# Side-chain replacements in a minibinder against a DUF4143 domain-containing protein

The target was a DUF4143 domain-containing protein from *Thermobacillus composti*.

Target sequence: MLECLFDAEPDFPVVLNALRQLRVHALVEERVLHEKIKDVLRANNIGYRYEYALGPRNRVDFLTFGGTAIECKKKKPNERSVIQQLERYASFADVRSIVLVIERYHVLPPNIGGKPCASIGLNRLWGFGGVI

Starting binder sequence: QQLEAIAKNMRRLFKAFQKALRNFRRTQKKNPKEAKRILDELKDLFQQFMSVLRQYLRARRQQQ

Structure prediction before any mutation:
């Protein structure tokens, strides 16, 4: 059975724009980061499920009603492991797009599993060099 | 219009809350740890609903 997300329009650009409004220290604790993400999503009228179970043993930090999965990583990840994780998320019908929010910017392929993908580096949100 | 878009978002949140509540009731005795996670989700969905409700009431007032 499809969740209430099914009748909402895809929201990848809207979610990206909202997440770029984040203003948190790059060393922020993960729980604080999650609360700040909730704040920007709410301020932009983006409904979501928090710590959403996509399936057995596959829980994503956020899934917006428009189908954007948001995964947070604080430390530099093993690139292969992150790609495999995001590929697993992309395999679920509820996921239309993926955003990785990470302490230091990390380049992702623009598409994973046929679905749009992007990263947001917390270290680039403070305007340290015209990236934002 | 703006009021209609906000109302649709409220309906989506309400439906998500109802489904999470049914899941909580079904899970509560079988898996207390998972039920606690679902309760946290219910709290978050409620906060989202209240936020959107405040937006709706504000937008309705501004449309006078």
């Amino acid at each position: 059975m499809l969740e209430c997300l099914f009748d909402a329009e895809p929201d990848f650009p809207v979610v990206l724009n909202a997440l770029r409004q984040l203003r948190v220290h790059a060393l922020v604790e993960e729980r604080v980061l999650h609360e700040k993400i909730k704040d920007v999503l709410r301020a932009n009228n983006i409904g979501y499920r928090y710590e959403y179970a996509l399936g057995p043993r596959n829980r994503v930090d956020f899934l917006t009603f428009g189908g954007t999965a948001i995964e947070c990583k604080k430390k530099k990840p093993n690139e292969r492991s992150v790609i495999q994780q995001l590929e697993r998320y992309a395999s679920f019908a509820d996921v239309r797009s993926i955003v990785l929010v990470i302490e230091r910017y990390h380049v992702l392929p623009p598409n994973i599993g046929g679905k749009p993908c992007a990263s947001i580096g917390l270290n680039r949100l403070w305007g340290f060099g015209g990236v934002i | 219009q703006q009021l209609e878009a906000i109302a649709k978002n409220m309906r989506r949140l309400f439906k998500a809350f109802q489904k999470a509540l049914r899941n909580f009731r079904r899970t509560q005795k079988k898996n207390p740890k998972e039920a606690k996670r679902i309760l946290d989700e219910l709290k978050d969905l409620f906060q989202q609903f209240m936020s959107v409700l405040r937006q709706y009431l504000r937008a309705r007032r501004q449309q006078q």

All structures and binding outcomes described here were predicted by computation, not measured.

## 1. Positions 9, 15, 16 and 48

The first step put leucine in place of Asn9, valine in place of Lys15 and aspartate in place of Ala16 on the binder's first helix, and methionine in place of Gln48 on its second. Asn9 had hydrogen-bonded to the target's Asn45, Lys15 had grazed its Cys4, and Ala16 had rested against its Phe65. Gln48 had lain against target Tyr48 and hydrogen-bonded to its backbone.

The predicted result was a large impairment of binding, with no reliable placement on the target. A charge beside an aromatic ring and the loss of glutamine's amide were both plausible causes.

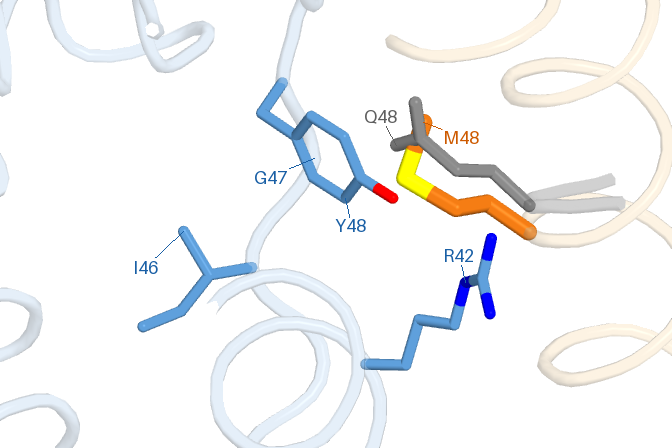
Methionine (orange) in place of Gln48 (gray), with target Arg42, Ile46, Gly47 and Tyr48 (blue). The close-ups each come from a single predicted structure, whose polar contacts are dashed; only those that persist from model to model count as bonds in the text.

## 2. Positions 20 and 48

The binder received glutamate in place of Ala20, which had brushed target Arg49, and phenylalanine in place of Gln48, the partner of target Tyr48.

Built from the starting design, this variant was predicted to be much the weaker binder, and its position was uncertain. Phenylalanine could not have supplied the hydrogen bond, although the glutamate may also have contributed.

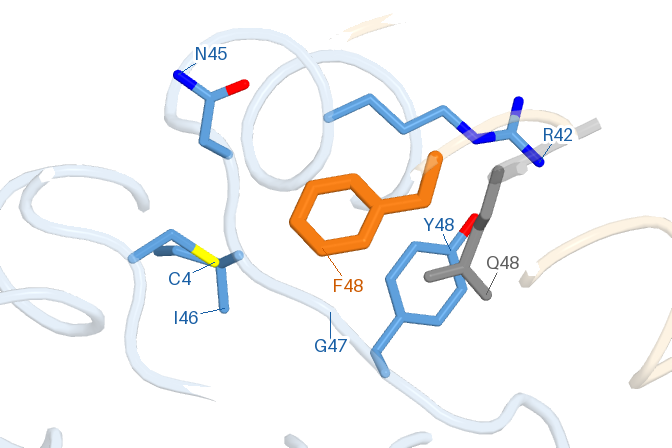
Phenylalanine in place of Gln48, near target Arg42, Asn45 and Tyr48.

## 3. Positions 9, 12, 34 and 52

This step put aspartate in place of Asn9, asparagine in place of Arg12, lysine in place of Glu34 and aspartate in place of Val52. Asn9 had bonded to target Asn45, which Val52 just reached. Arg12 had held target Asp7 by a salt bridge and a backbone hydrogen bond while lying against Ala8 and Phe65. Glu34 had paired with target Arg59.

The combination greatly impaired predicted binding and gave no trustworthy arrangement. Removing the charge facing Asp7 and reversing the one facing Arg59 probably spoiled the electrostatic match.

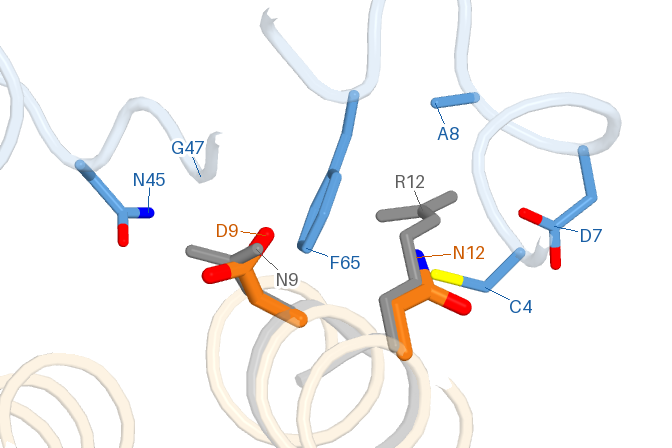
Aspartate in place of Asn9 and asparagine in place of Arg12, overlaid on the earlier pose near target Asp7, Asn45 and Phe65.

## 4. Positions 41 and 45

The second helix took methionine in place of Glu41, which had formed a salt bridge with target Arg49, and isoleucine in place of Leu45, which had lightly touched target Tyr48 and Arg49.

A large impairment was the computed outcome, and the binder found no dependable position. Losing the acid opposite Arg49 was a likely cause, though isoleucine also suits a helix less well than leucine.

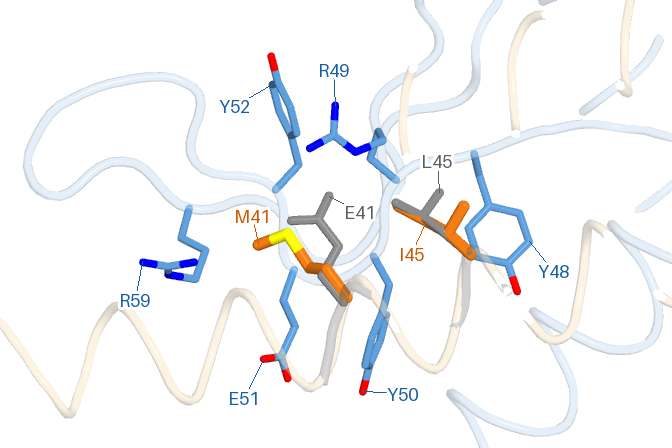
Methionine in place of Glu41 and isoleucine in place of Leu45, overlaid on the earlier pose near target Tyr48, Arg49 and Tyr50.

## 5. Positions 34 and 48

The binder was given phenylalanine in place of Glu34 and glycine in place of Gln48. The old residues had engaged target Arg59 and Tyr48, respectively.

This variant was expected to bind far more weakly, and could not be placed with confidence. Both polar interactions were forfeited, and glycine may also have loosened the helix.

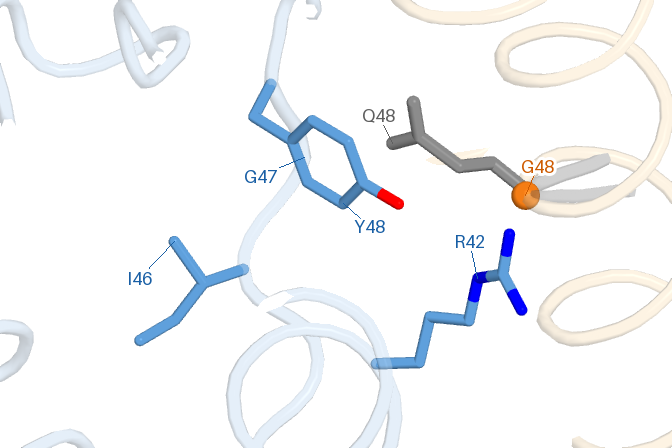
Glycine in place of Gln48, overlaid on the earlier pose near target Arg42 and Tyr48.

## 6. Positions 41 and 48

Next came tyrosine in place of Glu41, the partner of target Arg49, and isoleucine in place of Gln48, the partner of target Tyr48.

The pair impaired predicted binding and left the complex poorly defined. Uncharged and nonpolar side chains were presumably poor substitutes for the acid and amide along this target strand.

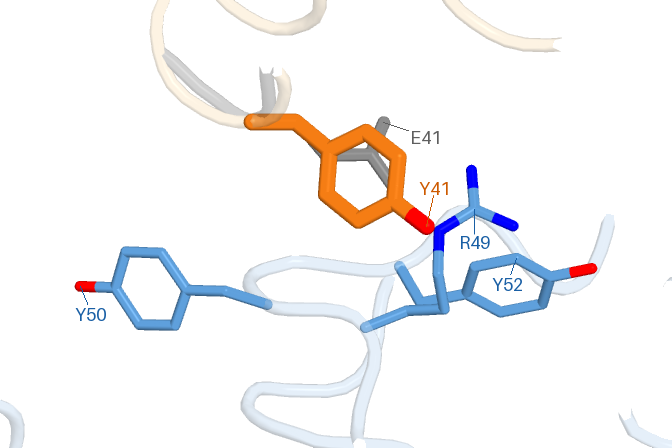
Tyrosine in place of Glu41, overlaid on the earlier pose near target Arg49, Tyr50 and Tyr52.

## 7. Positions 20 and 48

This step put glutamine in place of Ala20, at the fringe of target Arg49, and tryptophan in place of Gln48, against target Tyr48.

The prediction was again a large impairment, without a credible bound structure. Gln48 had been lost in several weaker variants, suggesting that its size and amide suited the site, but it had never been replaced alone.

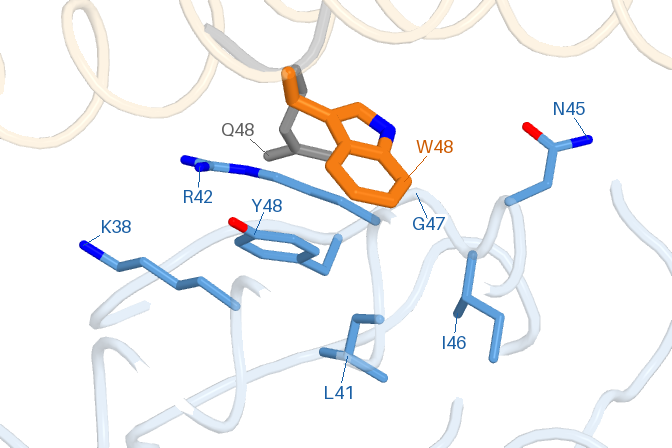
Tryptophan in place of Gln48, overlaid on the earlier pose near target Lys38, Arg42 and Tyr48.

## 8. Positions 15 and 19

The first helix took arginine in place of Lys15 and glutamine in place of Lys19. Lys15 had only grazed target Cys4, and Lys19 target Met1 and Glu3.

This variant was predicted to be much the stronger binder and became the best design so far. Gln19 hydrogen-bonded to target Arg49, while Arg15 lay lightly against target Glu3 and Asp7. Binder Arg22 gained a salt bridge with Glu3, and binder Asp44 settled against target Lys38. A neutral amide may have been easier than lysine to accommodate near Arg49, though the two replacements were not separated.

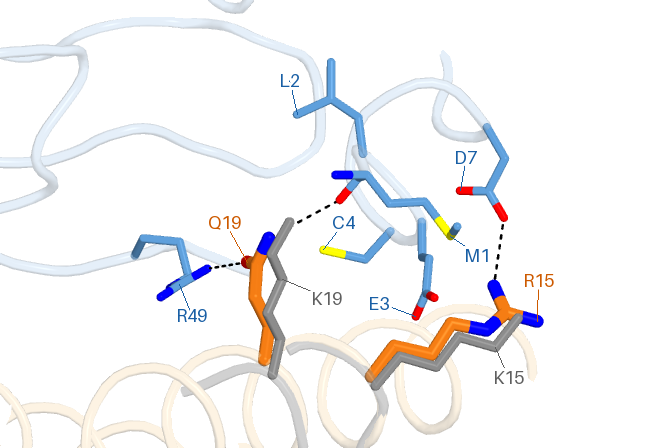
Glutamine in place of Lys19 and arginine in place of Lys15, near target Glu3, Asp7 and Arg49.

## 9. Positions 16 and 19

The binder received valine in place of Ala16, which had touched target Phe65, and glycine in place of Gln19, which had bonded to target Arg49.

Modelled binding was impaired relative to the step 8 design. Val16 reached target Cys4 and Arg49 as well as Phe65, but Gly19 made no lasting contact. The added packing apparently did not offset the lost hydrogen bond or the poorer helix-forming tendency of both residues.

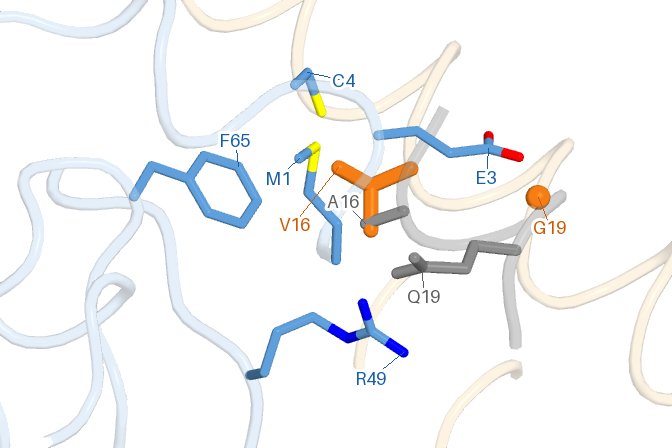
Valine in place of Ala16 and glycine in place of Gln19, near target Cys4, Arg49 and Phe65.

## 10. Positions 12 and 16

This step put methionine in place of Arg12, which had held target Asp7, and arginine in place of Ala16. Both old residues had lain against target Phe65.

The predicted effect was a large impairment, with no settled position on the target. Methionine could not pair with Asp7, and arginine may have crowded a space that alanine had fitted.

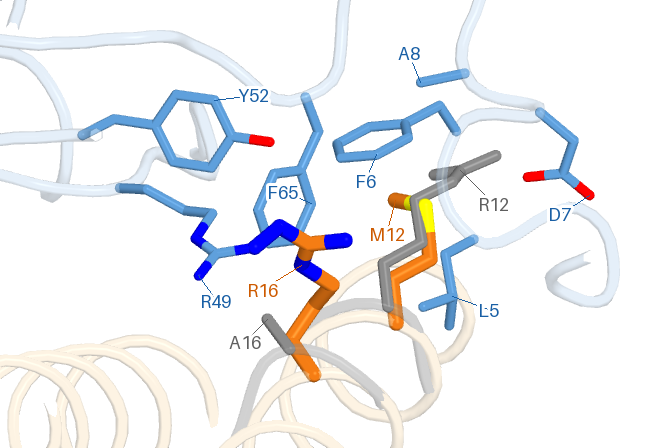
Methionine in place of Arg12 and arginine in place of Ala16, near target Asp7, Arg49 and Phe65.

## 11. Positions 9 and 55

The binder took leucine in place of Asn9 and lysine in place of Gln55. The old residues had hydrogen-bonded to the target backbone at Asn45 and Arg42, respectively.

The variant was computed to be the stronger binder and succeeded the step 8 design as the best so far. Leu9 lay against target Asn45 and Phe65, while Lys55 kept the bond to Arg42 and added one to Asn45. Lysine may have suited the exposed carbonyls near the end of the target helix. Leu9 had also appeared in step 1, so that loss probably arose from its companions.

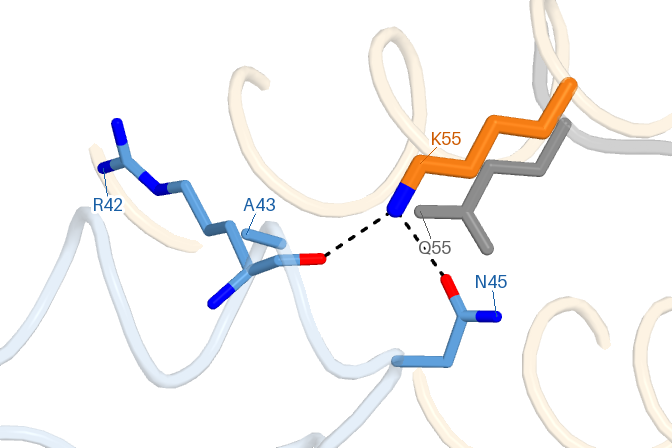
Lysine in place of Gln55, near target Arg42, Ala43 and Asn45.

## 12. Positions 15 and 41

Next came valine in place of Arg15, which had skimmed target Cys4 and Asp7, and phenylalanine in place of Glu41. The glutamate had packed and paired with target Arg49 and hydrogen-bonded to the backbone of Tyr50.

These replacements greatly impaired predicted binding, and no reliable complex emerged. As in steps 4 and 6, removing the acid at position 41 was a likely cause, although Val15 had also featured in a weaker variant.

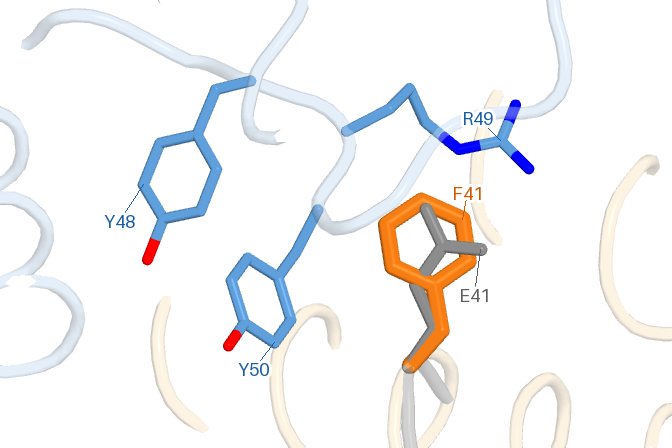
Phenylalanine in place of Glu41, overlaid on the earlier pose near target Tyr48, Arg49 and Tyr50.

## 13. Positions 13, 23, 41 and 52

This step put isoleucine in place of Leu13, glutamate in place of Asn23, aspartate in place of Glu41 and alanine in place of Val52. Leu13 had touched target Phe65 and Glu41 had engaged target Arg49 and Tyr50; the other two had no steady partner.

The outcome was a predicted improvement, making this the best design so far. Glu23 formed a salt bridge with Arg49, and Asp41 kept the glutamate's interactions while also packing against Tyr50. Ile13 still touched Phe65, and Ala52 stayed clear.

Elsewhere in the binder, Leu45 settled against Arg49, Gln19 moved from Arg49 to target Glu3, Leu9 left Phe65, and Arg12 lost its packing against target Asp7. Flanking Arg49 with acids from both helices plausibly helped, but no replacement could be credited alone.

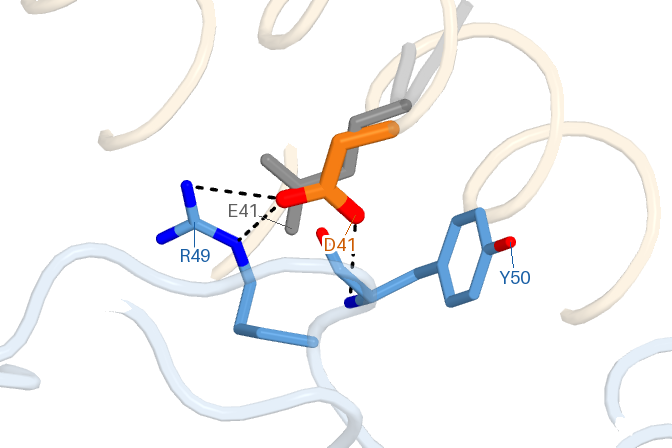
Aspartate in place of Glu41, near target Arg49 and Tyr50.

## 14. Positions 9, 23, 48 and 55

The binder received glutamate in place of Leu9, leucine in place of Glu23, glutamate in place of Gln48 and arginine in place of Lys55. On the target, the old residues had respectively touched Asn45, paired with Arg49, bonded to Tyr48, and bonded to Arg42 and Asn45.

Built from the step 13 design, this variant was predicted to bind far more weakly and had no convincing placement. An acid facing Arg49 was gone, and glutamate at position 48, despite its similar shape, could not donate a hydrogen bond. Either might have contributed.

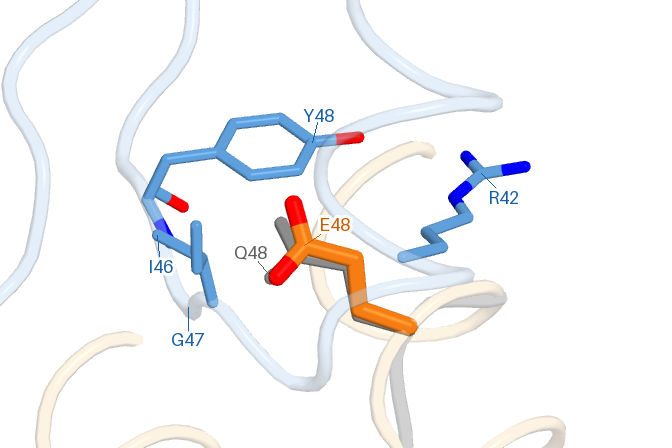
Glutamate in place of Gln48, overlaid on the earlier pose near target Arg42 and Tyr48.

## 15. Positions 34 and 44

The second helix took methionine in place of Glu34, the partner of target Arg59, and glutamate in place of Asp44. The aspartate had formed salt bridges with target Lys38 and Arg42 and hydrogen-bonded to Tyr48.

Predicted binding hardly moved, and the step 13 design was retained. Glu44 preserved those interactions and also reached target Tyr50, whereas Met34 had no steady partner. Binder Arg15 lost a salt bridge with target Asp7, and binder Asp40 approached the like-charged target Glu51. Either the Arg59 pairing mattered little, or the longer acid compensated.

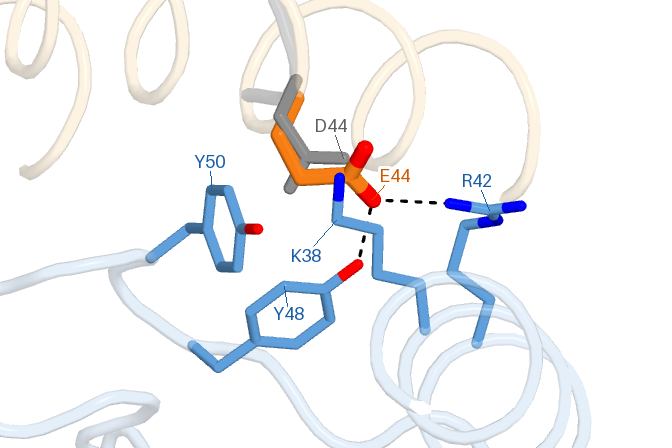
Glutamate in place of Asp44, near target Lys38, Arg42, Tyr48 and Tyr50.

## 16. Positions 9, 16, 20 and 44

This step put phenylalanine in place of Leu9, valine in place of Ala16, leucine in place of Ala20 and serine in place of Asp44. The first three old residues had touched target Asn45, Phe65 and, faintly, Arg49, respectively; Asp44 had engaged target Lys38, Arg42 and Tyr48.

The computed result was a large impairment. Phe9 spread over target Asn45, Ile46, Gly47 and Phe65, Val16 stayed on Phe65, and Leu20 lay against Arg49, but Ser44 only brushed Tyr48 and Tyr50. Binder Arg15 lost its pairing with target Asp7, and Gln19 its backbone bonds to target Met1 and Glu3. The extra nonpolar contact apparently could not replace the lost polar interactions.

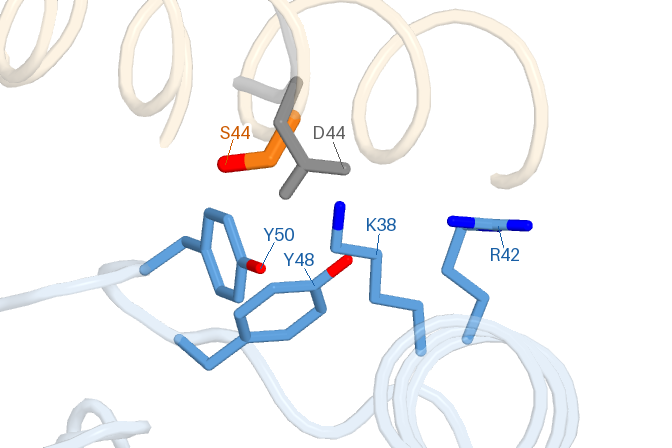
Serine in place of Asp44, near target Lys38, Arg42, Tyr48 and Tyr50.

## The resulting design and the target's preferences

The best design overall came from step 13 and also carried the replacements of steps 8 and 11. It was predicted to bind far better than the starting design, with a confidently modelled interface.

Final binder sequence: QQLEAIAKLMRRIFRAFQQALREFRRTQKKNPKEAKRILDDLKDLFQQFMSALRKYLRARRQQQ

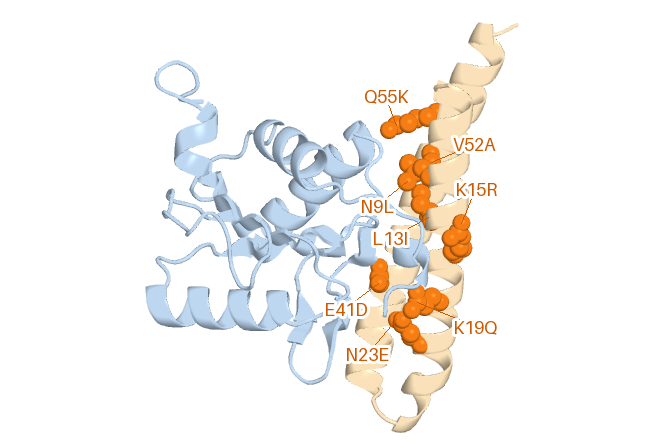
The final complex, with the target pale blue, the binder pale orange and side chains differing from the start as orange spheres.

Because replacements always came in groups, the preferences at individual positions remained inferences. On the binder's second helix, the predictions favored an acid at 41 for target Arg49 and Tyr50, and either acid at 44 for target Lys38 and Arg42. They also favored glutamine at 48 for the backbone of target Tyr48, and lysine at 55 for target Arg42 and Asn45. The acid at 34 appeared less important.

On the first helix, they favored arginines at 12 and 15 facing target Asp7, glutamine at 19 beside the target's N-terminus, and glutamate at 23 for target Arg49. Leucine at 9, isoleucine or leucine at 13, and alanine at 16 supplied nonpolar contact around target Asn45 and Phe65.

The predictions argued against replacing Arg12 or Gln48, removing the acids at 41 or 44, enlarging Ala16 or Ala20, and introducing glycine into the helices. Overall, they favored matched charges and hydrogen bonds to the target backbone over added hydrophobic bulk.